Shaping a nanobody against a DUF1801 protein

The target is a DUF1801 domain-containing protein from a Euryarchaeota archaeon: MKNDKFVFLWSQIVELVKLECEGLNIIREQPGDLRIETLEGRPFVTIRIQRRHVGVYLLPLYYHQHLITKYIDELRKGKTTLYFTQNTNVDEVEIRNLIQNCRTMIGRY

The starting nanobody is: QVQLQESGGGLVQAGGSLRLSCAASGSVSNLKVAGWYRQAPGKQREFVAISLPTTNLYAGSVKGRFTISRDNAKNTVYLQMNSLEPEDTAVYYCNVLVRARIYWGQGTQVTVSA

The two are predicted to dock like this:
Amino acid sequence: MKNDKFVFLWSQIVELVKLECEGLNIIREQPGDLRIETLEGRPFVTIRIQRRHVGVYLLPLYYHQHLITKYIDELRKGKTTLYFTQNTNVDEVEIRNLIQNCRTMIGRY
Amino acid sequence: QVQLQESGGGLVQAGGSLRLSCAASGSVSNLKVAGWYRQAPGKQREFVAISLPTTNLYAGSVKGRFTISRDNAKNTVYLQMNSLEPEDTAVYYCNVLVRARIYWGQGTQVTVSA
Repeated sequence: MKNDKFVFLWSQIVELVKLECEGLNIIREQPGDLRIETLEGRPFVTIRIQRRHVGVYLLPLYYHQHLITKYIDELRKGKTTLYFTQNTNVDEVEIRNLIQNCRTMIGRY
Repeated sequence: QVQLQESGGGLVQAGGSLRLSCAASGSVSNLKVAGWYRQAPGKQREFVAISLPTTNLYAGSVKGRFTISRDNAKNTVYLQMNSLEPEDTAVYYCNVLVRARIYWGQGTQVTVSA
């Protein structure tokens, strides 16, 4: 784990994301590293502690960028990665809705 | 809607022990993620320990000396601090994750004299 100061922020984001991931395969879950795949084995979401942020990596977003709201776009670096820092306002509804919408894309990316 | 109250801080000689407590009250049930941070004068707040559902984690500087534990029936988290060193002197803050929100206590002073 690259930076212990983010462990609570990581835990907060993991809790929100996992609420919407019932039935998917958790292939790694350890402090600072959550990885979830579809039942077919495709990456779905990865949440990792990095040196200066918590990264949320969502492969569905590469193919379905229409899912991105203004709030999500402000967190985004590149096509699939959301950056969370200690100063980020963690919006529960926005994050849960994004994950729900990404689930509807399973089989279509 | 969640209130945290730390206790158990104080003055102790190097090599001594203290046990910190953090009681959560209000709209709280089933603490799953709780932890301790500390802030020494003139330094940034730093991670000390966290209790997760499956494991506990410790900062390298306290590993083997500090132990985090929970009493979920009392919604209370503890930090047992053994073999205290002057460098452990700080304000210790507990925090908890409840319904995806992080709550912080007001802190308790720990002072370790040589």

The site on the target is mostly helical. One stretch presents hydrophobic V7, F8, W10, L16 and L19 among polar S11 and Q12 and acidic D4 and E15. Helical E92 and R96 and the loop residues M1 and P31 complete it.

Every structure and every verdict on binding here is computed, not measured. Residues are numbered sequentially along each chain, not by an antibody scheme. Each round makes replacements in the template, the best nanobody so far. The first template is the starting sequence, which has no reliable placement on the target.

Round 1. Problem: What do L31I in CDR1 and T55F in CDR2 do? Solution: The pair is predicted to improve binding greatly and becomes the template. I31 makes no consistent contact, while F55 rests against target P31. Aromatic rings often pair well with proline, which makes F55 a plausible contributor, but this round cannot separate the replacements.

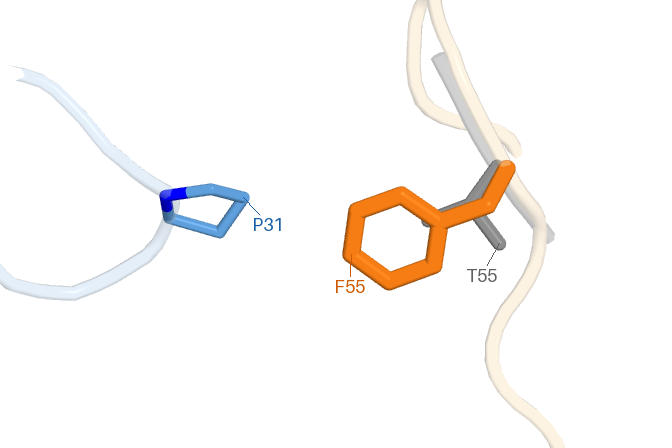
T55F near target P31, with the old binder laid onto the new pose, the old side chain in gray, the new one in orange and the target in blue. The close-ups each come from a single predicted structure, whose polar contacts are dashed; a bond that most other predictions lack is treated as absent in the text.

Round 2. Problem: How does N95R in CDR3 fare? Solution: It is predicted to be advantageous and is kept. Both asparagine and arginine lie against target F8, and binder K32 gains contact with target E15. Arginine's long chain and flat, positive tip may suit the F8 ring better than a short amide does.

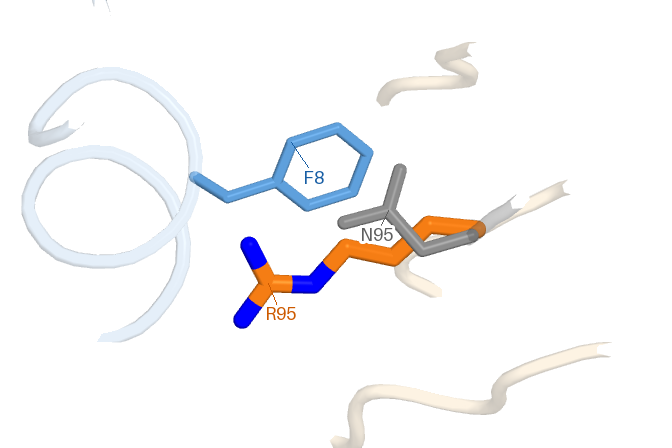
N95R beside target F8.

Round 3. Problem: What follows from G35N in CDR1 and I50W in CDR2? Solution: They are predicted to impair binding severely, so the template stays. N35 meets target F8, which glycine only grazes. W50 keeps isoleucine's contacts with target V7 and F8 and adds a hydrogen bond to D4. Elsewhere, binder L57 reaches target P31, but binder K32 and A100 lose their packing against target E15, and binder L52 leaves target V7. Added bulk may win local contacts at the expense of the wider fit.

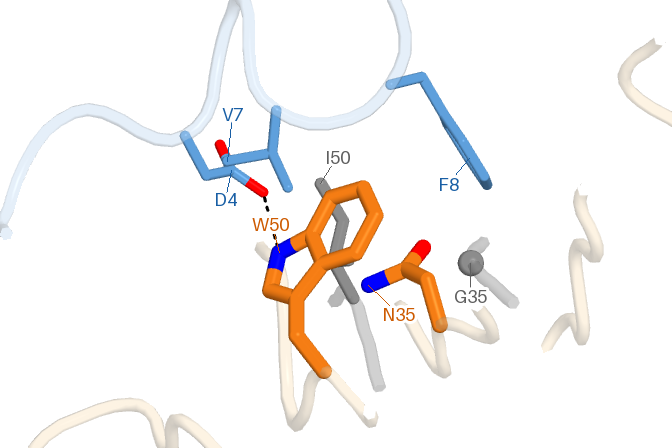
I50W and G35N with target D4, V7 and F8.

Round 4. Problem: What about G35R in CDR1 with R95K in CDR3? Solution: The combination is predicted to be very damaging and is dropped. Both positions adjoin target F8 in the template, but the variant cannot be placed reliably. Arginine may be too large for glycine's space, and lysine's own effect remains unknown.

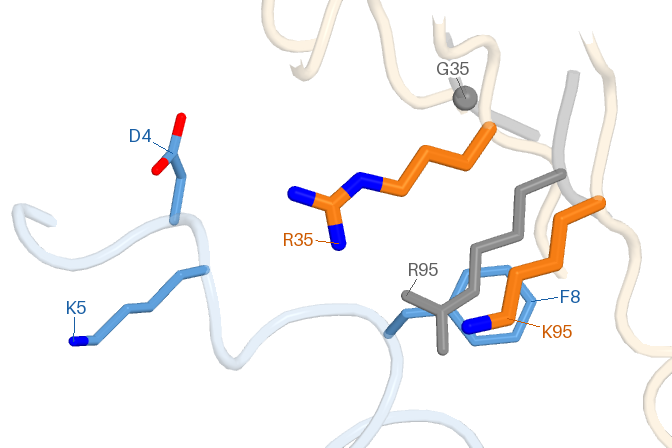
G35R and R95K with target D4, K5 and F8.

Round 5. Problem: What happens with an aromatic replacement in each CDR: A34F, L52Y and R95Y? Solution: Predicted binding is badly impaired, and none is kept. In the template, A34 and R95 border target F8, and L52 meets target V7 and P31. The variant has no dependable binding arrangement. Crowding by the rings is possible, though no single one can be blamed.

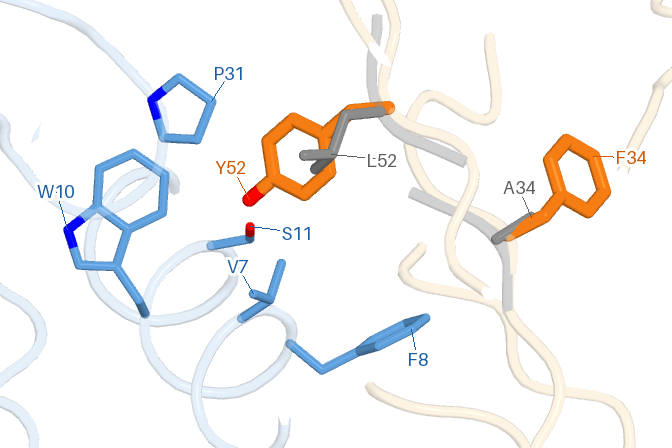
L52Y and A34F, with the variant laid onto the earlier design's pose, near target V7, F8, W10, S11 and P31.

Round 6. Problem: What comes of restoring the starting residues with F55T and R95N? Solution: This is predicted to be strongly damaging, and the template stands. T55 lacks phenylalanine's contact with target P31. N95 still meets target F8, but binder K32 loses its contact with target E15. Only L31I now distinguishes the variant from the start, so that replacement alone cannot account for the progress so far.

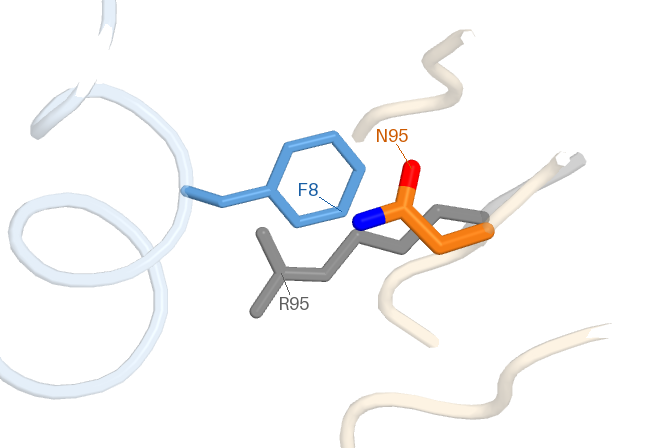
R95N beside target F8.

Round 7. Problem: How does CDR3 respond to R95I and I102N? Solution: The pair is predicted to impair binding and is set aside. Both new residues touch target F8, but N102 lacks isoleucine's contact with target Q12. Binder R101 loses its salt bridge to target E92, and binder L52 leaves target V7. These losses may outweigh a new contact between binder L57 and target P31.

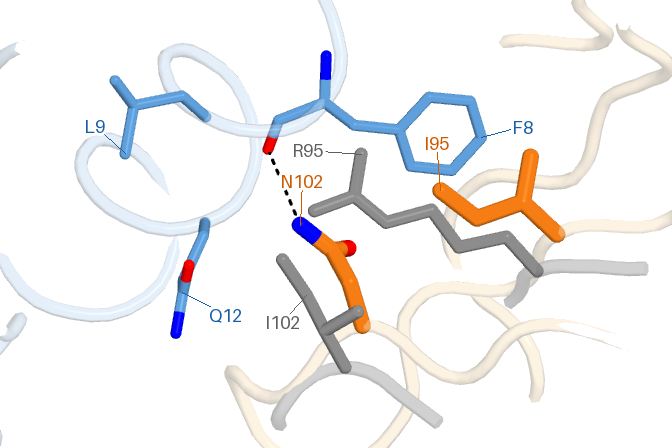
I102N and R95I with target F8, L9 and Q12.

Round 8. Problem: What is the effect of V33T in CDR1 and L57M in CDR2? Solution: Together they are predicted to improve binding, and both enter the template. Threonine, similar in shape to valine, keeps the contact with target F8 and adds a hydrogen bond to S11. Flexible M57 retains leucine's contact with target V7 and also reaches M1 and D4. Either gain could matter, and they come despite looser contact between binder K32 and target E15.

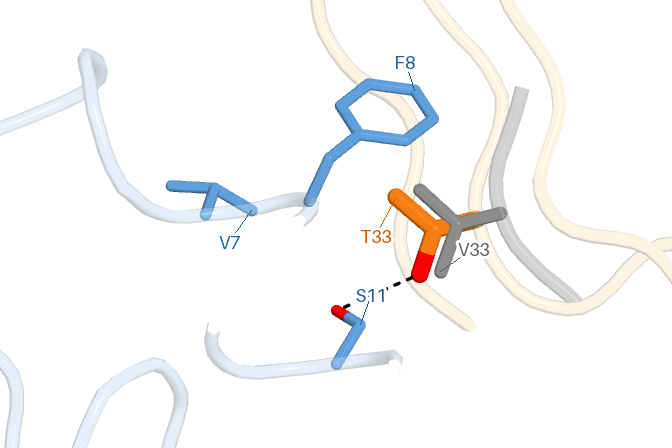
V33T with target V7, F8 and S11.

Round 9. Problem: Where do K32R in CDR1 and R95L in CDR3 lead? Solution: They are predicted to be highly damaging and are discarded. Position 32 still only brushes target E15, and position 95 still meets target F8. The differences lie elsewhere: binder T33 loses its hydrogen bond to target S11, and binder L52 leaves target V7 and P31. New contacts from binder F47 to target V7, and from binder F55 to target W10 and Q30, apparently do not compensate.

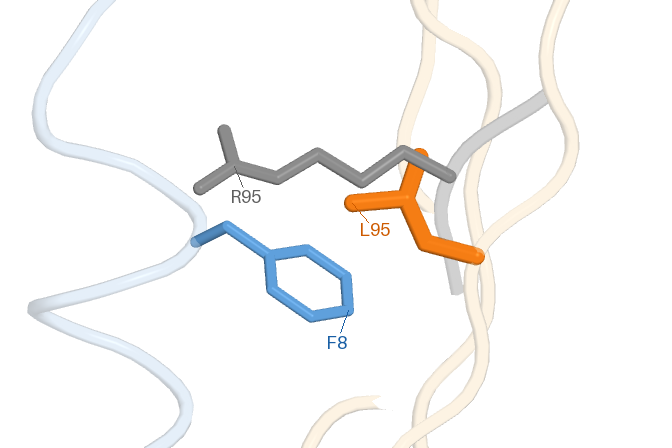
R95L beside target F8.

Round 10. Problem: What do T33I and G35Y, both in CDR1, bring? Solution: A large impairment of binding is predicted, leaving the template unchanged. The variant finds no convincing position on the target. Isoleucine has no hydroxyl to offer target S11, and tyrosine puts a large ring where glycine skims target F8. Either could upset the fit.

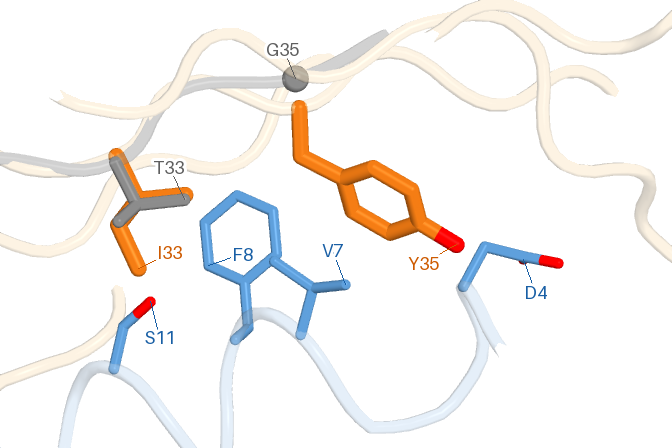
T33I and G35Y, with the variant laid onto the earlier design's pose, near target D4, V7, F8 and S11.

Round 11. Problem: How do L52Y in CDR2 and L97N in CDR3 compare with the template? Solution: They are predicted to impair binding sharply and are not kept. The nanobody shifts, and Y52 trades target V7 and P31 for W10, S11 and a hydrogen bond to E29. N97 only skims target F8, Q12 and S11, where leucine sits closely. Binder T33 switches its hydrogen bond from target S11 to E15, and binder I102 leaves target F8 as binder F47 moves onto V7 and F8. The new contacts seem a poor exchange for the central packing.

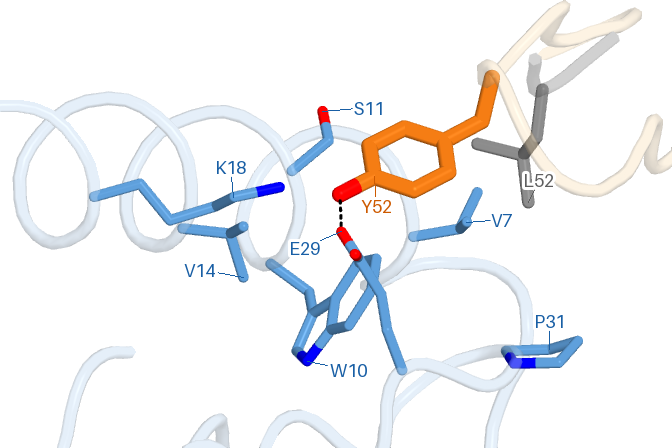
L52Y with target V7, W10, S11, V14, K18, E29 and P31.

Round 12. Problem: What results from V28I and K32G in CDR1, with A100G in CDR3? Solution: The set is predicted to be advantageous and is carried forward. Position 28 makes no lasting contact either way, and position 32 remains at the fringe of target E15. G100 gives up alanine's packing against target E15 and L16 but keeps its backbone hydrogen bonds to Q12 and E15. Target E15 gains a backbone hydrogen bond from binder T33 and contact with binder L97, while binder L52 reaches target W10. Binder Y37, F47 and I50 lose target F8, D4 and V7, respectively. The glycines may let the loops settle around the helix, though no replacement is tested alone.

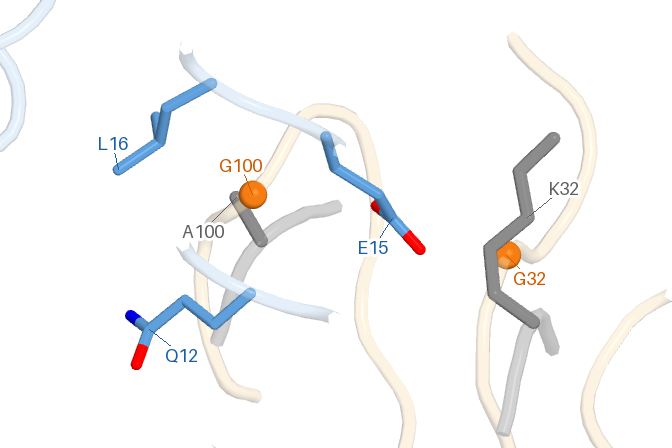
A100G and K32G with target Q12, E15 and L16.

Round 13. Problem: What does R95S in CDR3 do by itself? Solution: It is predicted to be damaging, so arginine stays. Serine still touches target F8. Binder L52 loses target W10, while binder I50 and M57 pick up target V7 and M1, respectively. As in round 2, the result suggests that a small polar residue can reach the F8 ring without matching what arginine offers.

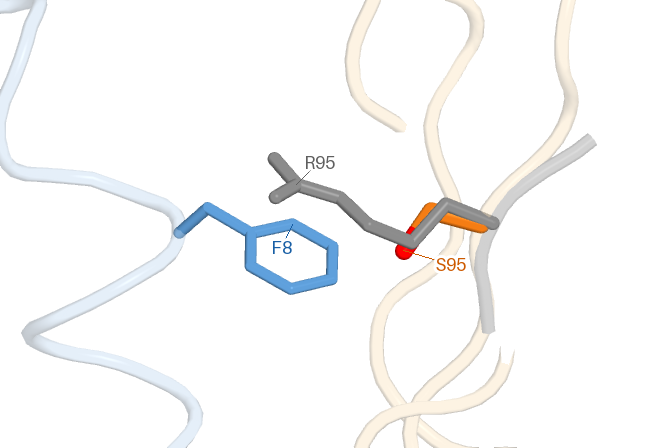
R95S beside target F8.

Round 14. Problem: How does T33L in CDR1 fare alongside G100V and I102Y in CDR3? Solution: The trio is predicted to impair binding heavily and is rejected. No trustworthy complex emerges, so explanations rest on the template. L33 cannot make threonine's side-chain hydrogen bond to target S11, V100 may hinder the backbone's approach to target Q12 and E15, and Y102 may crowd target F8 and Q12.

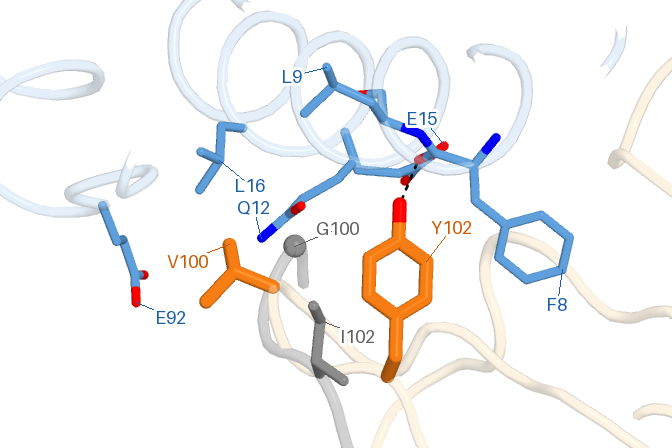
G100V and I102Y with target F8, L9, Q12, E15, L16 and E92.

Round 15. Problem: What happens when CDR2 takes I50V and F55W? Solution: Binding is predicted to be impaired, and the template holds. The shorter V50 only grazes target V7 and F8, whereas isoleucine sits firmly against F8. W55 meets target P31 as phenylalanine does, gaining no new partner, and binder R101 loses packing against target E92. Thinner coverage of F8 is one possible cause.

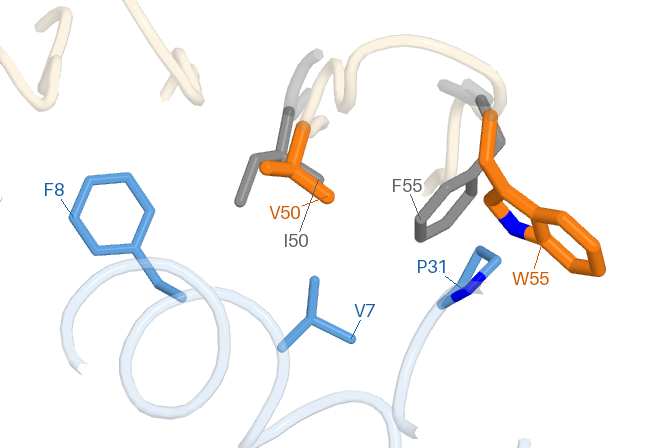
F55W and I50V with target V7, F8 and P31.

Round 16. Problem: What is the effect of L97I in CDR3? Solution: It is predicted to be severely damaging, so leucine remains. Both isomers contact target F8, S11, Q12 and E15, and the contacts do not explain the result. Isoleucine branches closer to the backbone, which might strain the loop or its fit against the helix.

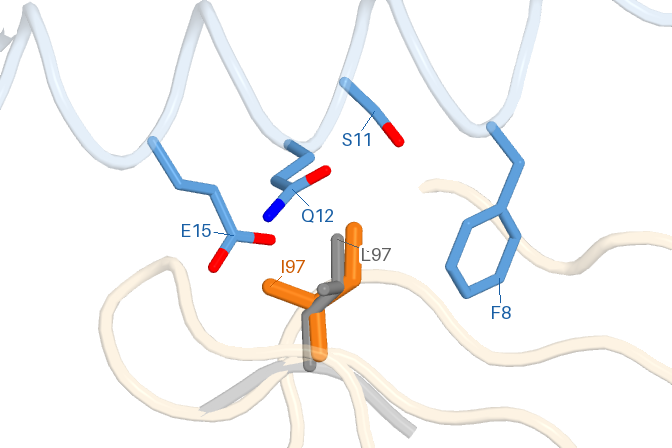
L97I with target F8, S11, Q12 and E15.

Round 17. Problem: What comes of T33V, M57F and R95N, one in each CDR? Solution: They are predicted to impair binding greatly and are left out. The nanobody no longer has a well-defined placement. V33 removes the hydroxyl beside target S11, N95 undoes round 2 beside target F8, and F57 puts a rigid ring where methionine meets target D4 and V7. Their shares of the loss cannot be separated.

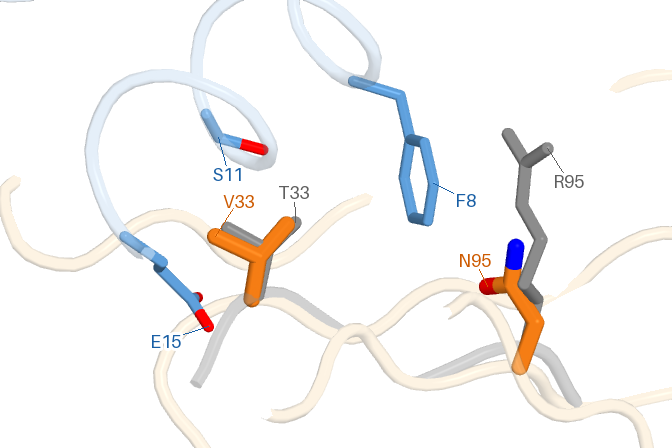
T33V and R95N, with the variant laid onto the earlier design's pose, near target F8, S11 and E15.

Round 18. Problem: How does R101K in CDR3 turn out? Solution: It is predicted to be tolerated, with binding about the same, and the template keeps arginine. Lysine stays against target E92 but does not form arginine's salt bridge. That bridge therefore seems dispensable, at least while a long, positive side chain remains.

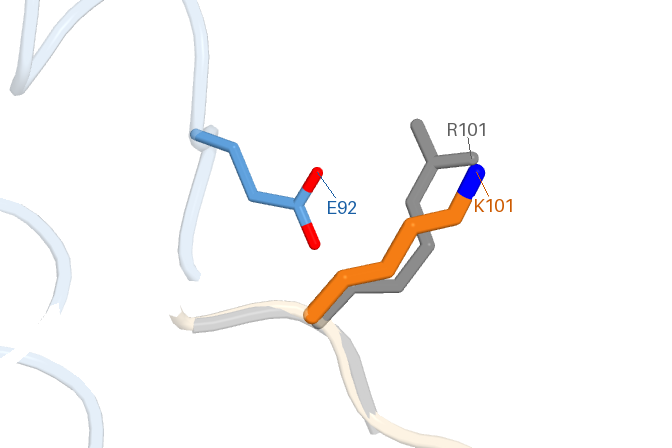
R101K beside target E92.

The best design overall comes from round 12 and carries V28I, L31I, K32G, V33T, T55F, L57M, N95R and A100G. It has a confidently modelled interface and is predicted to bind far better than the start.

Its sequence is: QVQLQESGGGLVQAGGSLRLSCAASGSISNIGTAGWYRQAPGKQREFVAISLPTFNMYAGSVKGRFTISRDNAKNTVYLQMNSLEPEDTAVYYCRVLVRGRIYWGQGTQVTVSA

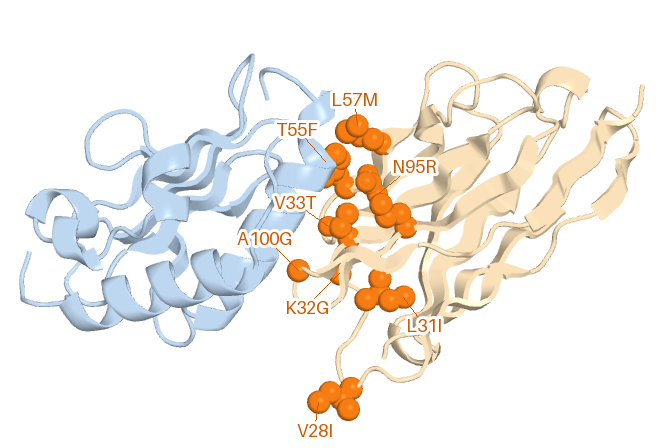
The whole final complex, with the target in pale blue, the binder in pale orange and the side chains that differ from the start as orange spheres.

What does this target want from a binder? The predictions favor a close fit around target F8, supplied by binder T33, I50, R95, L97 and I102. The clearest evidence comes from single replacements: arginine is preferred to asparagine or serine at 95, and leucine is strongly preferred to isoleucine at 97. Combined replacements point less firmly to isoleucine at 50 and 102.

Along the polar part of the helix, the predictions favor small residues that can hydrogen bond: threonine at binder position 33 for target S11 and E15, and glycine at 100, whose backbone meets target Q12 and E15. Around this core, the favored design sets hydrophobic L52 against target V7 and W10, F55 against target P31, and M57 against target D4 and V7. Either arginine or lysine at binder position 101 suits target E92. Binder R99 touches target L19 but lies near the like-charged target R96, a possible repulsion that no round tests.

The predictions argue against enlarging binder G35, putting tyrosine at 52 or exchanging T33 for a purely hydrophobic residue, although each is tried only alongside other replacements. They also give little reason to add bulk just to gain contacts, since several variants reach new target residues while losing existing ones and are predicted to bind worse.